The chemical problem at this site on a DUF1934 domain-containing protein from Clostridia is how to cover a mixed surface. Its strands and loops present aromatic and aliphatic side chains, interspersed with amides and charged groups that cost energy to strip of water. The binder is an 82-residue helical miniprotein.

Target sequence: MKKDVLIEVENTQTLGGRDEKYTVSVNGTLEYDDGRYKLTYTEYDGELKGCKTFVTVEGDSVSVAREGGYSTELKLKNGERRTSVYSTPYGEFSLGLFTNRIFSDMSENGGTLETEYTIEFAPDSKALNSMKITVSEGKVEDV

Starting binder: SYDPEYIAELVEEVLEELKREGFGGKISFNSMFRIVLSRVKRILGISDDEDDENDEDDRELRRLVRIGLLRALLRPYFGMKR

Folding the sequences together gives this model.
């Protein structure tokens, strides 16, 4: 099943006691197959402009992947800590990823996804990230 | 005291310099932090020999460089604006 949807994303990153927030509304698609939900949309603003973003929700797991100018994949599972290699233009770094919270009420008709996770490069070098995605059927008017 | 946005700009300039010098292999965050901090201090005219854990200005600079480095490394991943 694949539907046209409005996807509203609110990203918040906390670094050194400062919050930065990025919000966007975009037309995209919602796919459902056997308990797995997949959102697909193209980024239209910021450093990721032009990249395709894929958000997959299955059980207590969430994956956020991007393709285009930047290729990344973030895998979250509630309460899980994992180590990843993170490639940047400036080098490859090992990081710890701890998933603090996942909430999803996603259905074939849309819903809300919330994640909160900590990225740790070192004990004194951490970022707290949250992402809230709201999905509703239909598209923003095509003007 | 230091201007956080100016320090963030210096961190990004240093990262671009390192990239142009062919830097881009496997490296720990703490090693990159030390390299970037040393170069930022040189730009600011500050001696590396005077690391003093009790110096509030040194602690603040280290904190701002660390934050700037984290921000620069994570920005492409999260779509944040510059």
């Amino acid at each position: 099943m694949k539907k046209d949807v409005l996807i509203e994303v609110e990203n918040t990153q906390t670094l050194g006691g400062r919050d930065e927030k990025y919000t966007v509304s975009v037309n995209g698609t919602l796919e459902y197959d056997d308990g797995r939900y997949k959102l697909t949309y193209t980024e239209y603003d910021g450093e990721l402009k032009g990249c395709k973003t894929f958000v997959t929700v299955e059980g207590d797991s969430v994956s956020v992947a991007r393709e285009g100018g930047y290729s990344t994949e973030l895998k979250l599972k509630n309460g899980e800590r994992r180590t990843s290699v993170y490639s940047t233009p400036y080098g490859e770094f090992s990081l710890g990823l701890f998933t603090n919270r996942i909430f999803s009420d996603m259905s074939e008709n849309g819903g809300t996804l919330e994640t909160e996770y900590t990225i740790e490069f070192a004990p004194d070098s951490k970022a707290l990230n949250s992402m809230k995605i709201t999905v509703s059927e239909g598209k923003v008017e095509d003007v | 005291s230091y201007d956080p946005e100016y320090i963030a700009e210096l961190v990004e300039e240093v990262l671009e310099e390192l990239k142009r010098e062919g830097f881009g292999g496997k490296i720990s965050f703490n090693s990159m932090f030390r390299i970037v901090l040393s170069r930022v201090k040189r730009i600011l005219g500050i001696s590396d020999d005077e690391d003093d854990e009790n110096d509030e200005d040194d602690r603040e600079l280290r904190r701002l460089v660390r934050i700037g480095l984290l921000r620069a490394l994570l920005r492409p991943y999260f779509g944040m604006k510059r």

Every structure and outcome here comes from computer modelling, and none has been checked at the bench.

Helix 3 of the binder supplies most contacts, laying L70, L73 and L74 against the target's F121. The loop before helix 2 forms backbone hydrogen bonds with target E92, while helix 1 rests on target P89 and Y90. Each variant is made from, and compared with, the baseline, meaning the best design so far. Swaps always refer to binder residues.

G25S+F29L+L73Y is predicted to be damaging. The loop loses its backbone bonds to target E92 at both 25 and 27. L29 trades target S125 for F93, and Y73 leaves target F121 and its backbone bond to Y86, leaning toward Y90. Losing glycine's flexibility could explain the loop's release, but the three swaps cannot be separated.

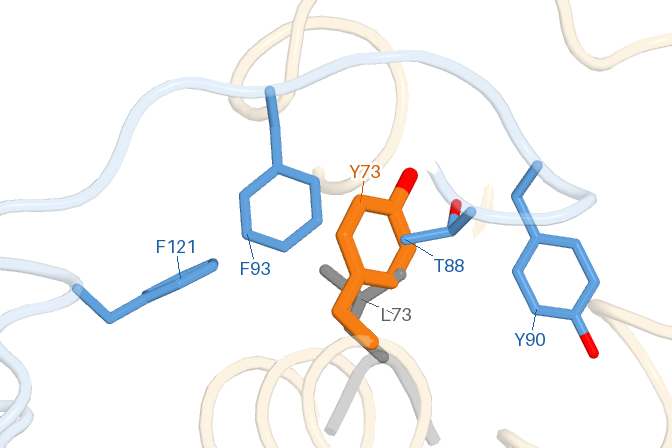
L73Y with target T88, Y90, F93 and F121; in close-ups the old side chain is gray, the new one orange and target residues blue. Dashes in these pictures mark polar contacts in a single prediction; the text counts only contacts that most of the models share.

L70M+L74M+Y77I leaves the score about level, so the baseline stays. Both methionines preserve the leucines' contacts and reach further, M70 to target K126 and M74 to target Q13 and A127. I77 keeps target Y86 but lets go of T72 and L74. Flexible nonpolar chains seem to be adequate stand-ins for these leucines.

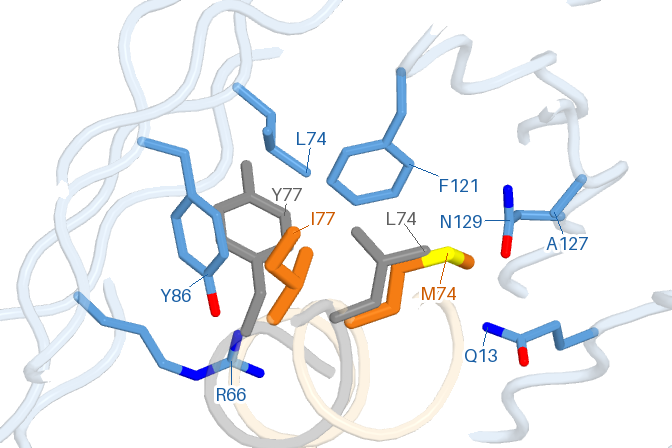
Y77I and L74M with target Q13, R66, L74, Y86 and F121.

For F23S+F78Y, the predicted effect is neutral. Position 23 hardly reaches the target with either side chain. Y78 moves from target Y117 and I119 toward N11 and Q13 and hydrogen-bonds to N129, while binder M80 loses its contacts with target N11, T12 and Q13. The gains and losses may simply cancel.

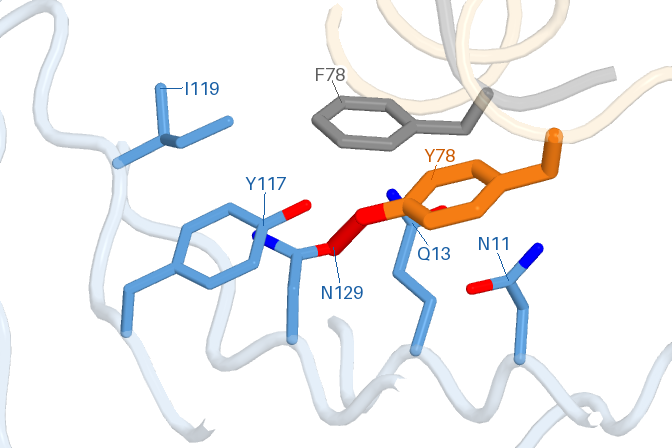
F78Y with target N11, Q13, Y117, I119 and N129.

E5R+I27L+I67V is predicted to be tolerated, without any gain. R5 gives up the salt bridge to target R18, L27 stops packing on target F93 but holds its backbone bond to E92, and V67 still meets target G16. Neither lost contact looks essential.

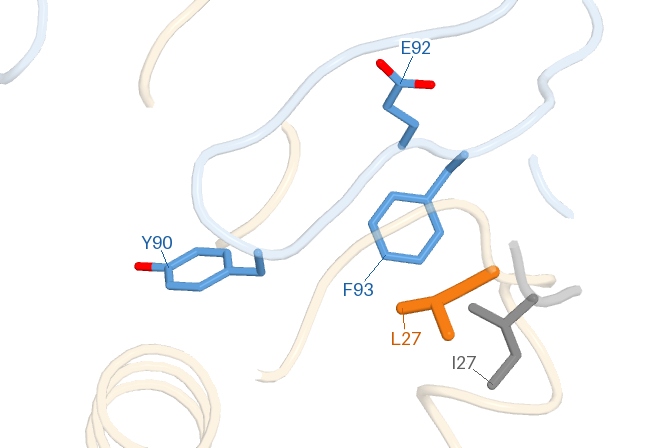
I27L with target Y90, E92 and F93.

F23M+L73I+Y77I also scores much like the baseline. M23 remains peripheral. I73 loses target T88 and F121 but retains F93 and the backbone bond to Y86, and I77 exchanges target T72 and L74 for I119. Position 73 apparently accepts a different aliphatic shape of the same size.

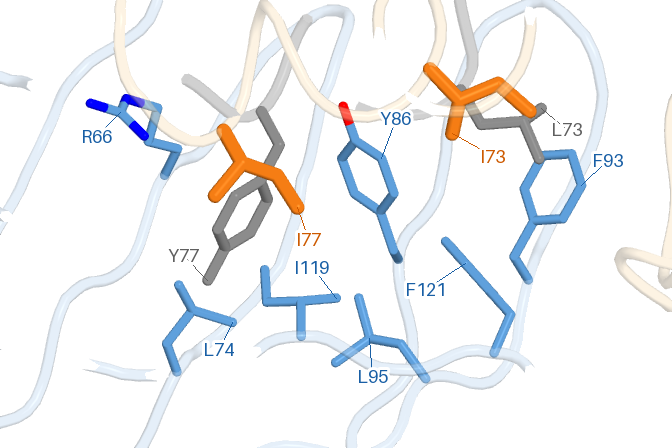
Y77I and L73I with target R66, L74, Y86, F93, I119 and F121.

I27M+L74E is inferior by the score. M27 reproduces the isoleucine's contacts, which directs suspicion to E74. It hydrogen-bonds to target Q13 and N129 but still lies against I119 and F121. Those bonds probably fail to repay the cost of desolvating a carboxylate beside nonpolar groups.

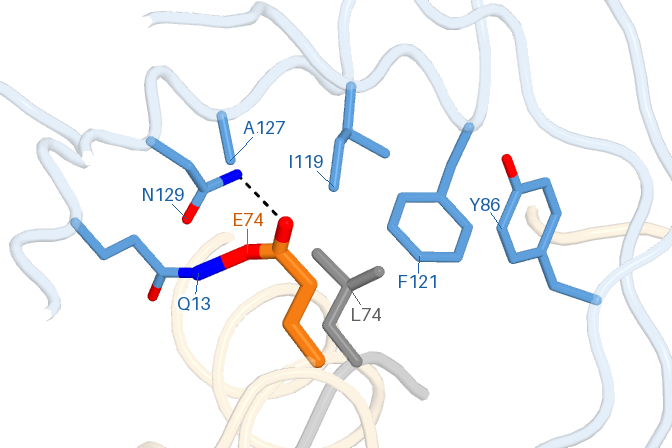
L74E with target Q13, I119, F121 and N129.

With P76A+Y77I+M80F, the predicted effect is positive, and this becomes the baseline. Position 76 shifts from target Y70 to T88. I77 packs on target Y86, T88 and F121, dropping the tyrosine's contacts with T72 and L74 and its backbone bond to R66. F80 keeps only target N11 and Q13 from methionine's wider reach, and binder R75 loses its salt bridge to target E47.

Replacing proline restores a backbone NH, which may let the end of helix 3 settle differently. Y77I has already appeared in neutral variants, so it may need these partners, though no swap here is isolated.

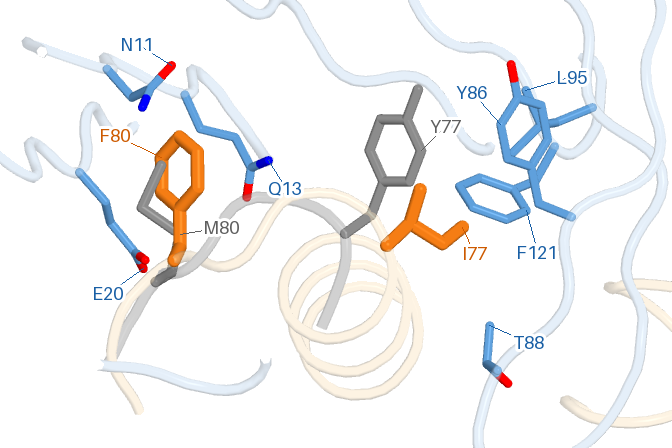
Y77I and M80F with target N11, Q13, Y86, T88 and F121.

K26R+I27V makes no appreciable difference to the score. Where lysine only grazes target E92, R26 packs on it and on V85. V27 retains both the backbone bond to target E92 and the contact with F93, as might be expected of a residue working mainly through its main chain.

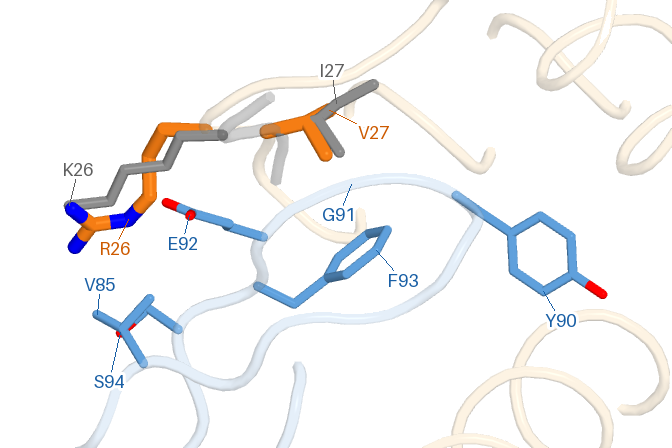
I27V and K26R with target V85, E92 and F93.

I67F+R71K is predicted to be tolerated but brings no advantage. F67 stays on target L15 and loses G16. K71 does what the arginine does, packing on target L15 and pairing with E20, so either cation seems to serve.

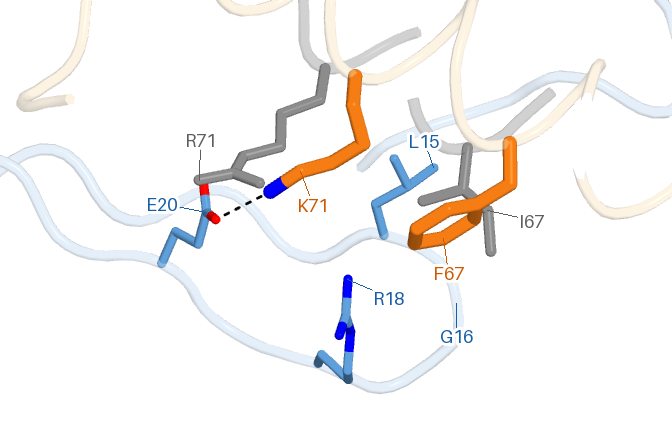
R71K and I67F with target L15, G16 and E20.

The score is essentially unchanged by K26R+I27A+L70K. R26 again reaches target V85 and E92, and even alanine at 27 maintains that position's contacts. K70 lays its methylene groups along target L15, F121 and S125, as leucine does, and adds a hydrogen bond to the backbone of K126. A polar tip appears acceptable here when it has a partner.

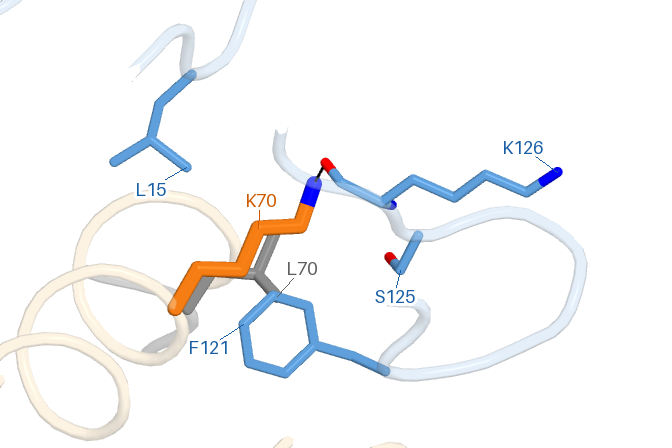
L70K with target L15, F121, S125 and K126.

R66Q+L70F+L73F is predicted to be severely damaging. Q66 cannot form the arginine's salt bridge to target D124. F70 keeps the old contacts and adds target A127, while F73 moves off target F121 toward Y90, just as tyrosine does. Binder I77 also loses target F121. Two new rings may crowd this patch, although the missing charge pair could matter too.

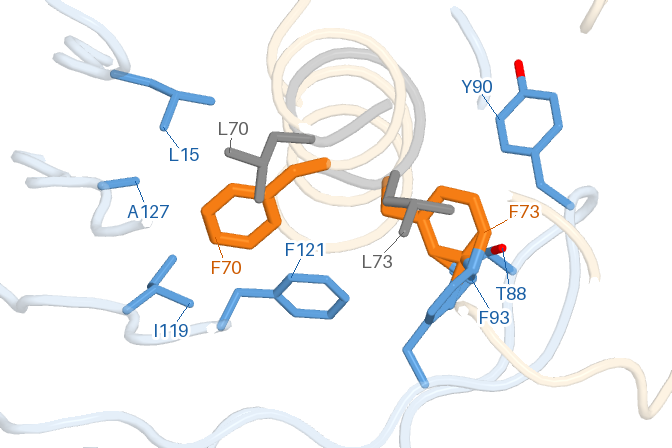
L70F and L73F with target L15, Y90, F93, F121 and A127.

G24N+K26R+R71W has a neutral predicted effect. N24 makes no lasting contact, and R26 now forms a salt bridge with target E92. W71 replaces the salt bridge to target E20 with packing across Q13, L15 and E20. That charge pair thus looks replaceable, unless the new one masks its loss.

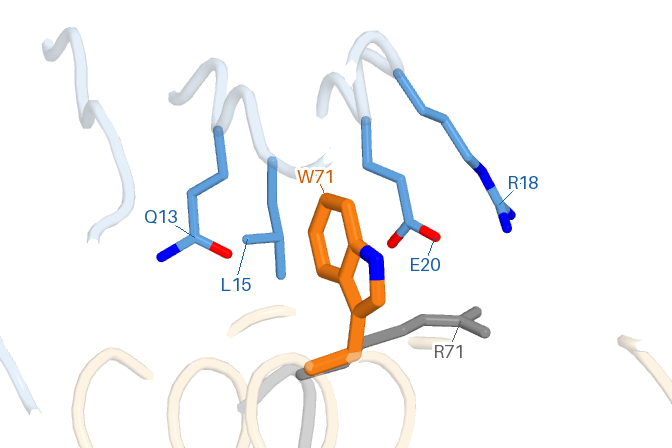
R71W with target Q13, L15 and E20.

L15Y+M32E+L74F is far inferior by the score, and the binder shifts on the target. Y15 still touches target Y90, but E32 loses methionine's packing on target Y90 and F93. F74 abandons target Q13, I119, F121 and A127 for Y86, F93 and L95, and binder E16 and K19 lose their hold on the target's Y90 loop. A charge beside aromatic rings and extra bulk at 74 are both plausible causes.

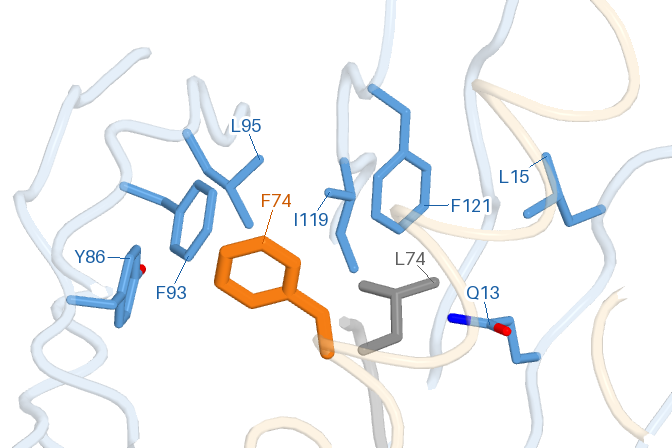
L74F with target Y86, F93, L95, I119 and F121.

N30M+A72V+R75N is predicted to be tolerated, and the baseline stands. M30 and V72 turn glancing approaches into packing on target A122 and Y90 respectively, while N75 largely withdraws from target E47. These small changes in coverage yield no net benefit.

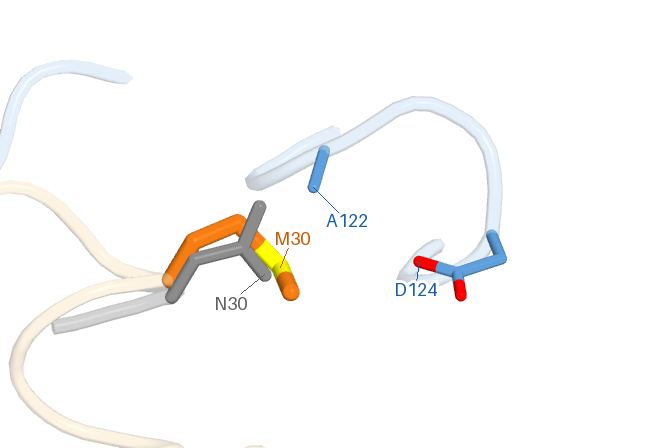
N30M with target A122 and D124.

The predicted effect of F29M+F78L is negative. M29 keeps target F121 but no longer reaches S125, and L78 keeps target I119 while exchanging the target's L74 for Y117. Both swaps remove a ring, so less complete filling of the interface is a reasonable guess.

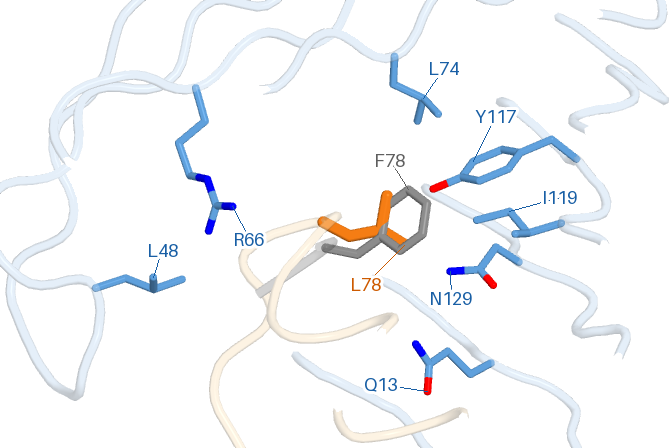
F78L with target L74, Y117 and I119.

F29L+N30A+L74N is predicted to be damaging. L29 loses target S125, and A30 gives up only a marginal approach to target A122. N74 hydrogen-bonds to target Q13 and N129 but leaves I119 and A127. As with glutamate, polar bonds at 74 appear a poor substitute for nonpolar packing, although the loss of F29 may share the blame.

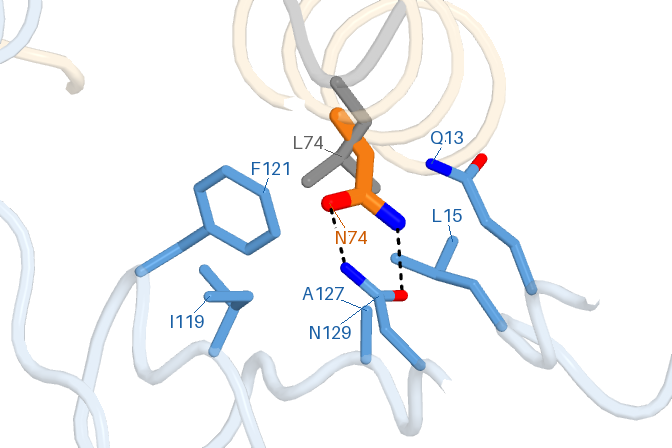
L74N with target Q13, I119, F121, A127 and N129.

L70Q+R75V is superior by the score and is carried forward as the baseline. Q70 preserves leucine's packing on target L15, F121 and S125 and hydrogen-bonds to the backbone of K126. V75 still packs on target E47 and gains a backbone bond to Y70. Nearby, binder I77 gains a backbone bond to target T72 while losing F121, and binder F78 moves from target L74 to Y86.

Lysine at 70 makes the same K126 bond in a neutral variant, so that bond is unlikely to be the whole explanation. The uncharged amide, or the rearrangement around V75, may contribute.

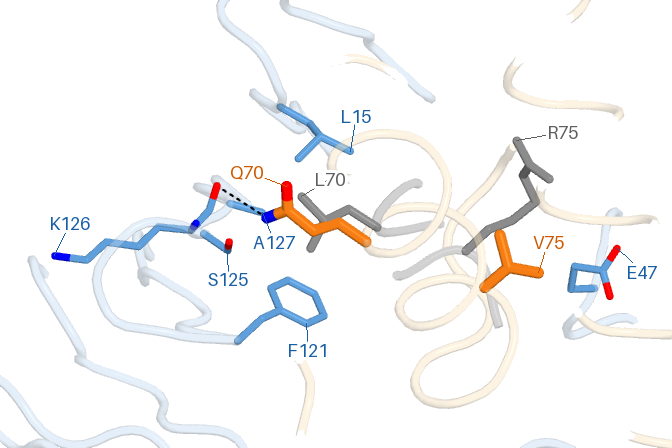
L70Q and R75V with target L15, E47, F121, S125 and K126.

K19V+I67V comes out about even with the baseline and is not kept. V19 covers target P89 and Y90 as lysine does, suggesting that the hydrocarbon part is what counts. V67 holds target L15 but loses G16, and binder E16's hydrogen bond to target Y90 disappears without evident cost.

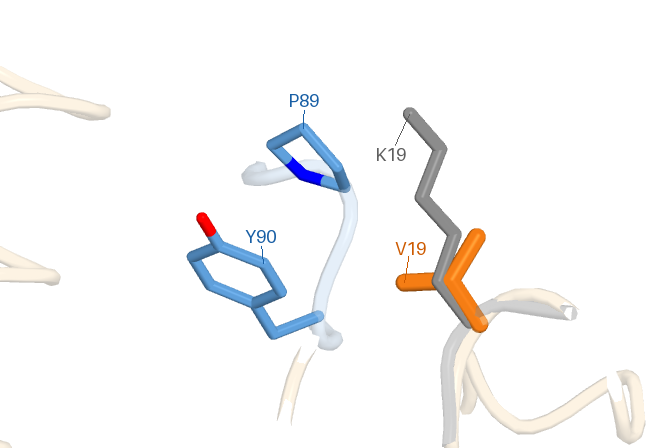
K19V with target P89 and Y90.

The best design overall carries L70Q+R75V+P76A+Y77I+M80F. It is far superior to the start by the score, and its interface is modelled with confidence.

Final binder: SYDPEYIAELVEEVLEELKREGFGGKISFNSMFRIVLSRVKRILGISDDEDDENDEDDRELRRLVRIGLQRALLVAIFGFKR

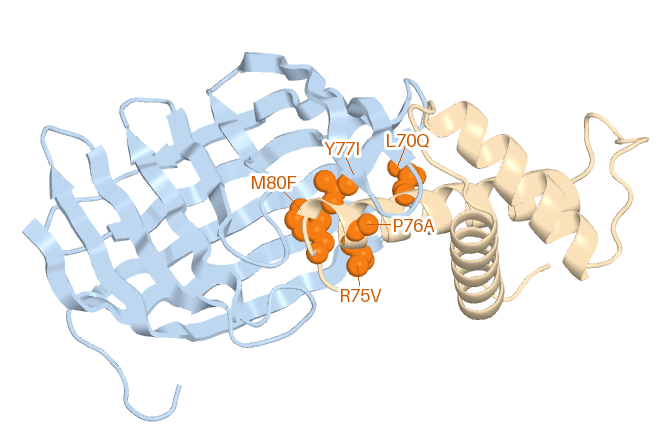
The final complex, with the target pale blue, the binder pale orange and side chains that differ from the start as orange spheres.

For this target, the predictions favor a nonpolar core over its F93, I119 and F121. Binder positions 73 and 74 want medium-sized nonpolar chains: leucine or isoleucine at 73, leucine or methionine at 74. Aromatics at either position, and glutamate or asparagine at 74, occur only in variants that score worse. The same holds for replacing binder F29, M32, G25 or R66, so these are best kept, with the caveat that each was changed alongside other swaps.

Around that core, the predictions favor glutamine at binder position 70, able to pack while reaching the target's K126 backbone, and compact V75, A76 and I77, followed by rings at 78 and 80. The loop's backbone pairing with target E92 is worth preserving, whereas side chains at binder positions 26, 27, 67 and 71 have considerable freedom. Avoid crowding the core or trading its nonpolar packing for extra hydrogen bonds.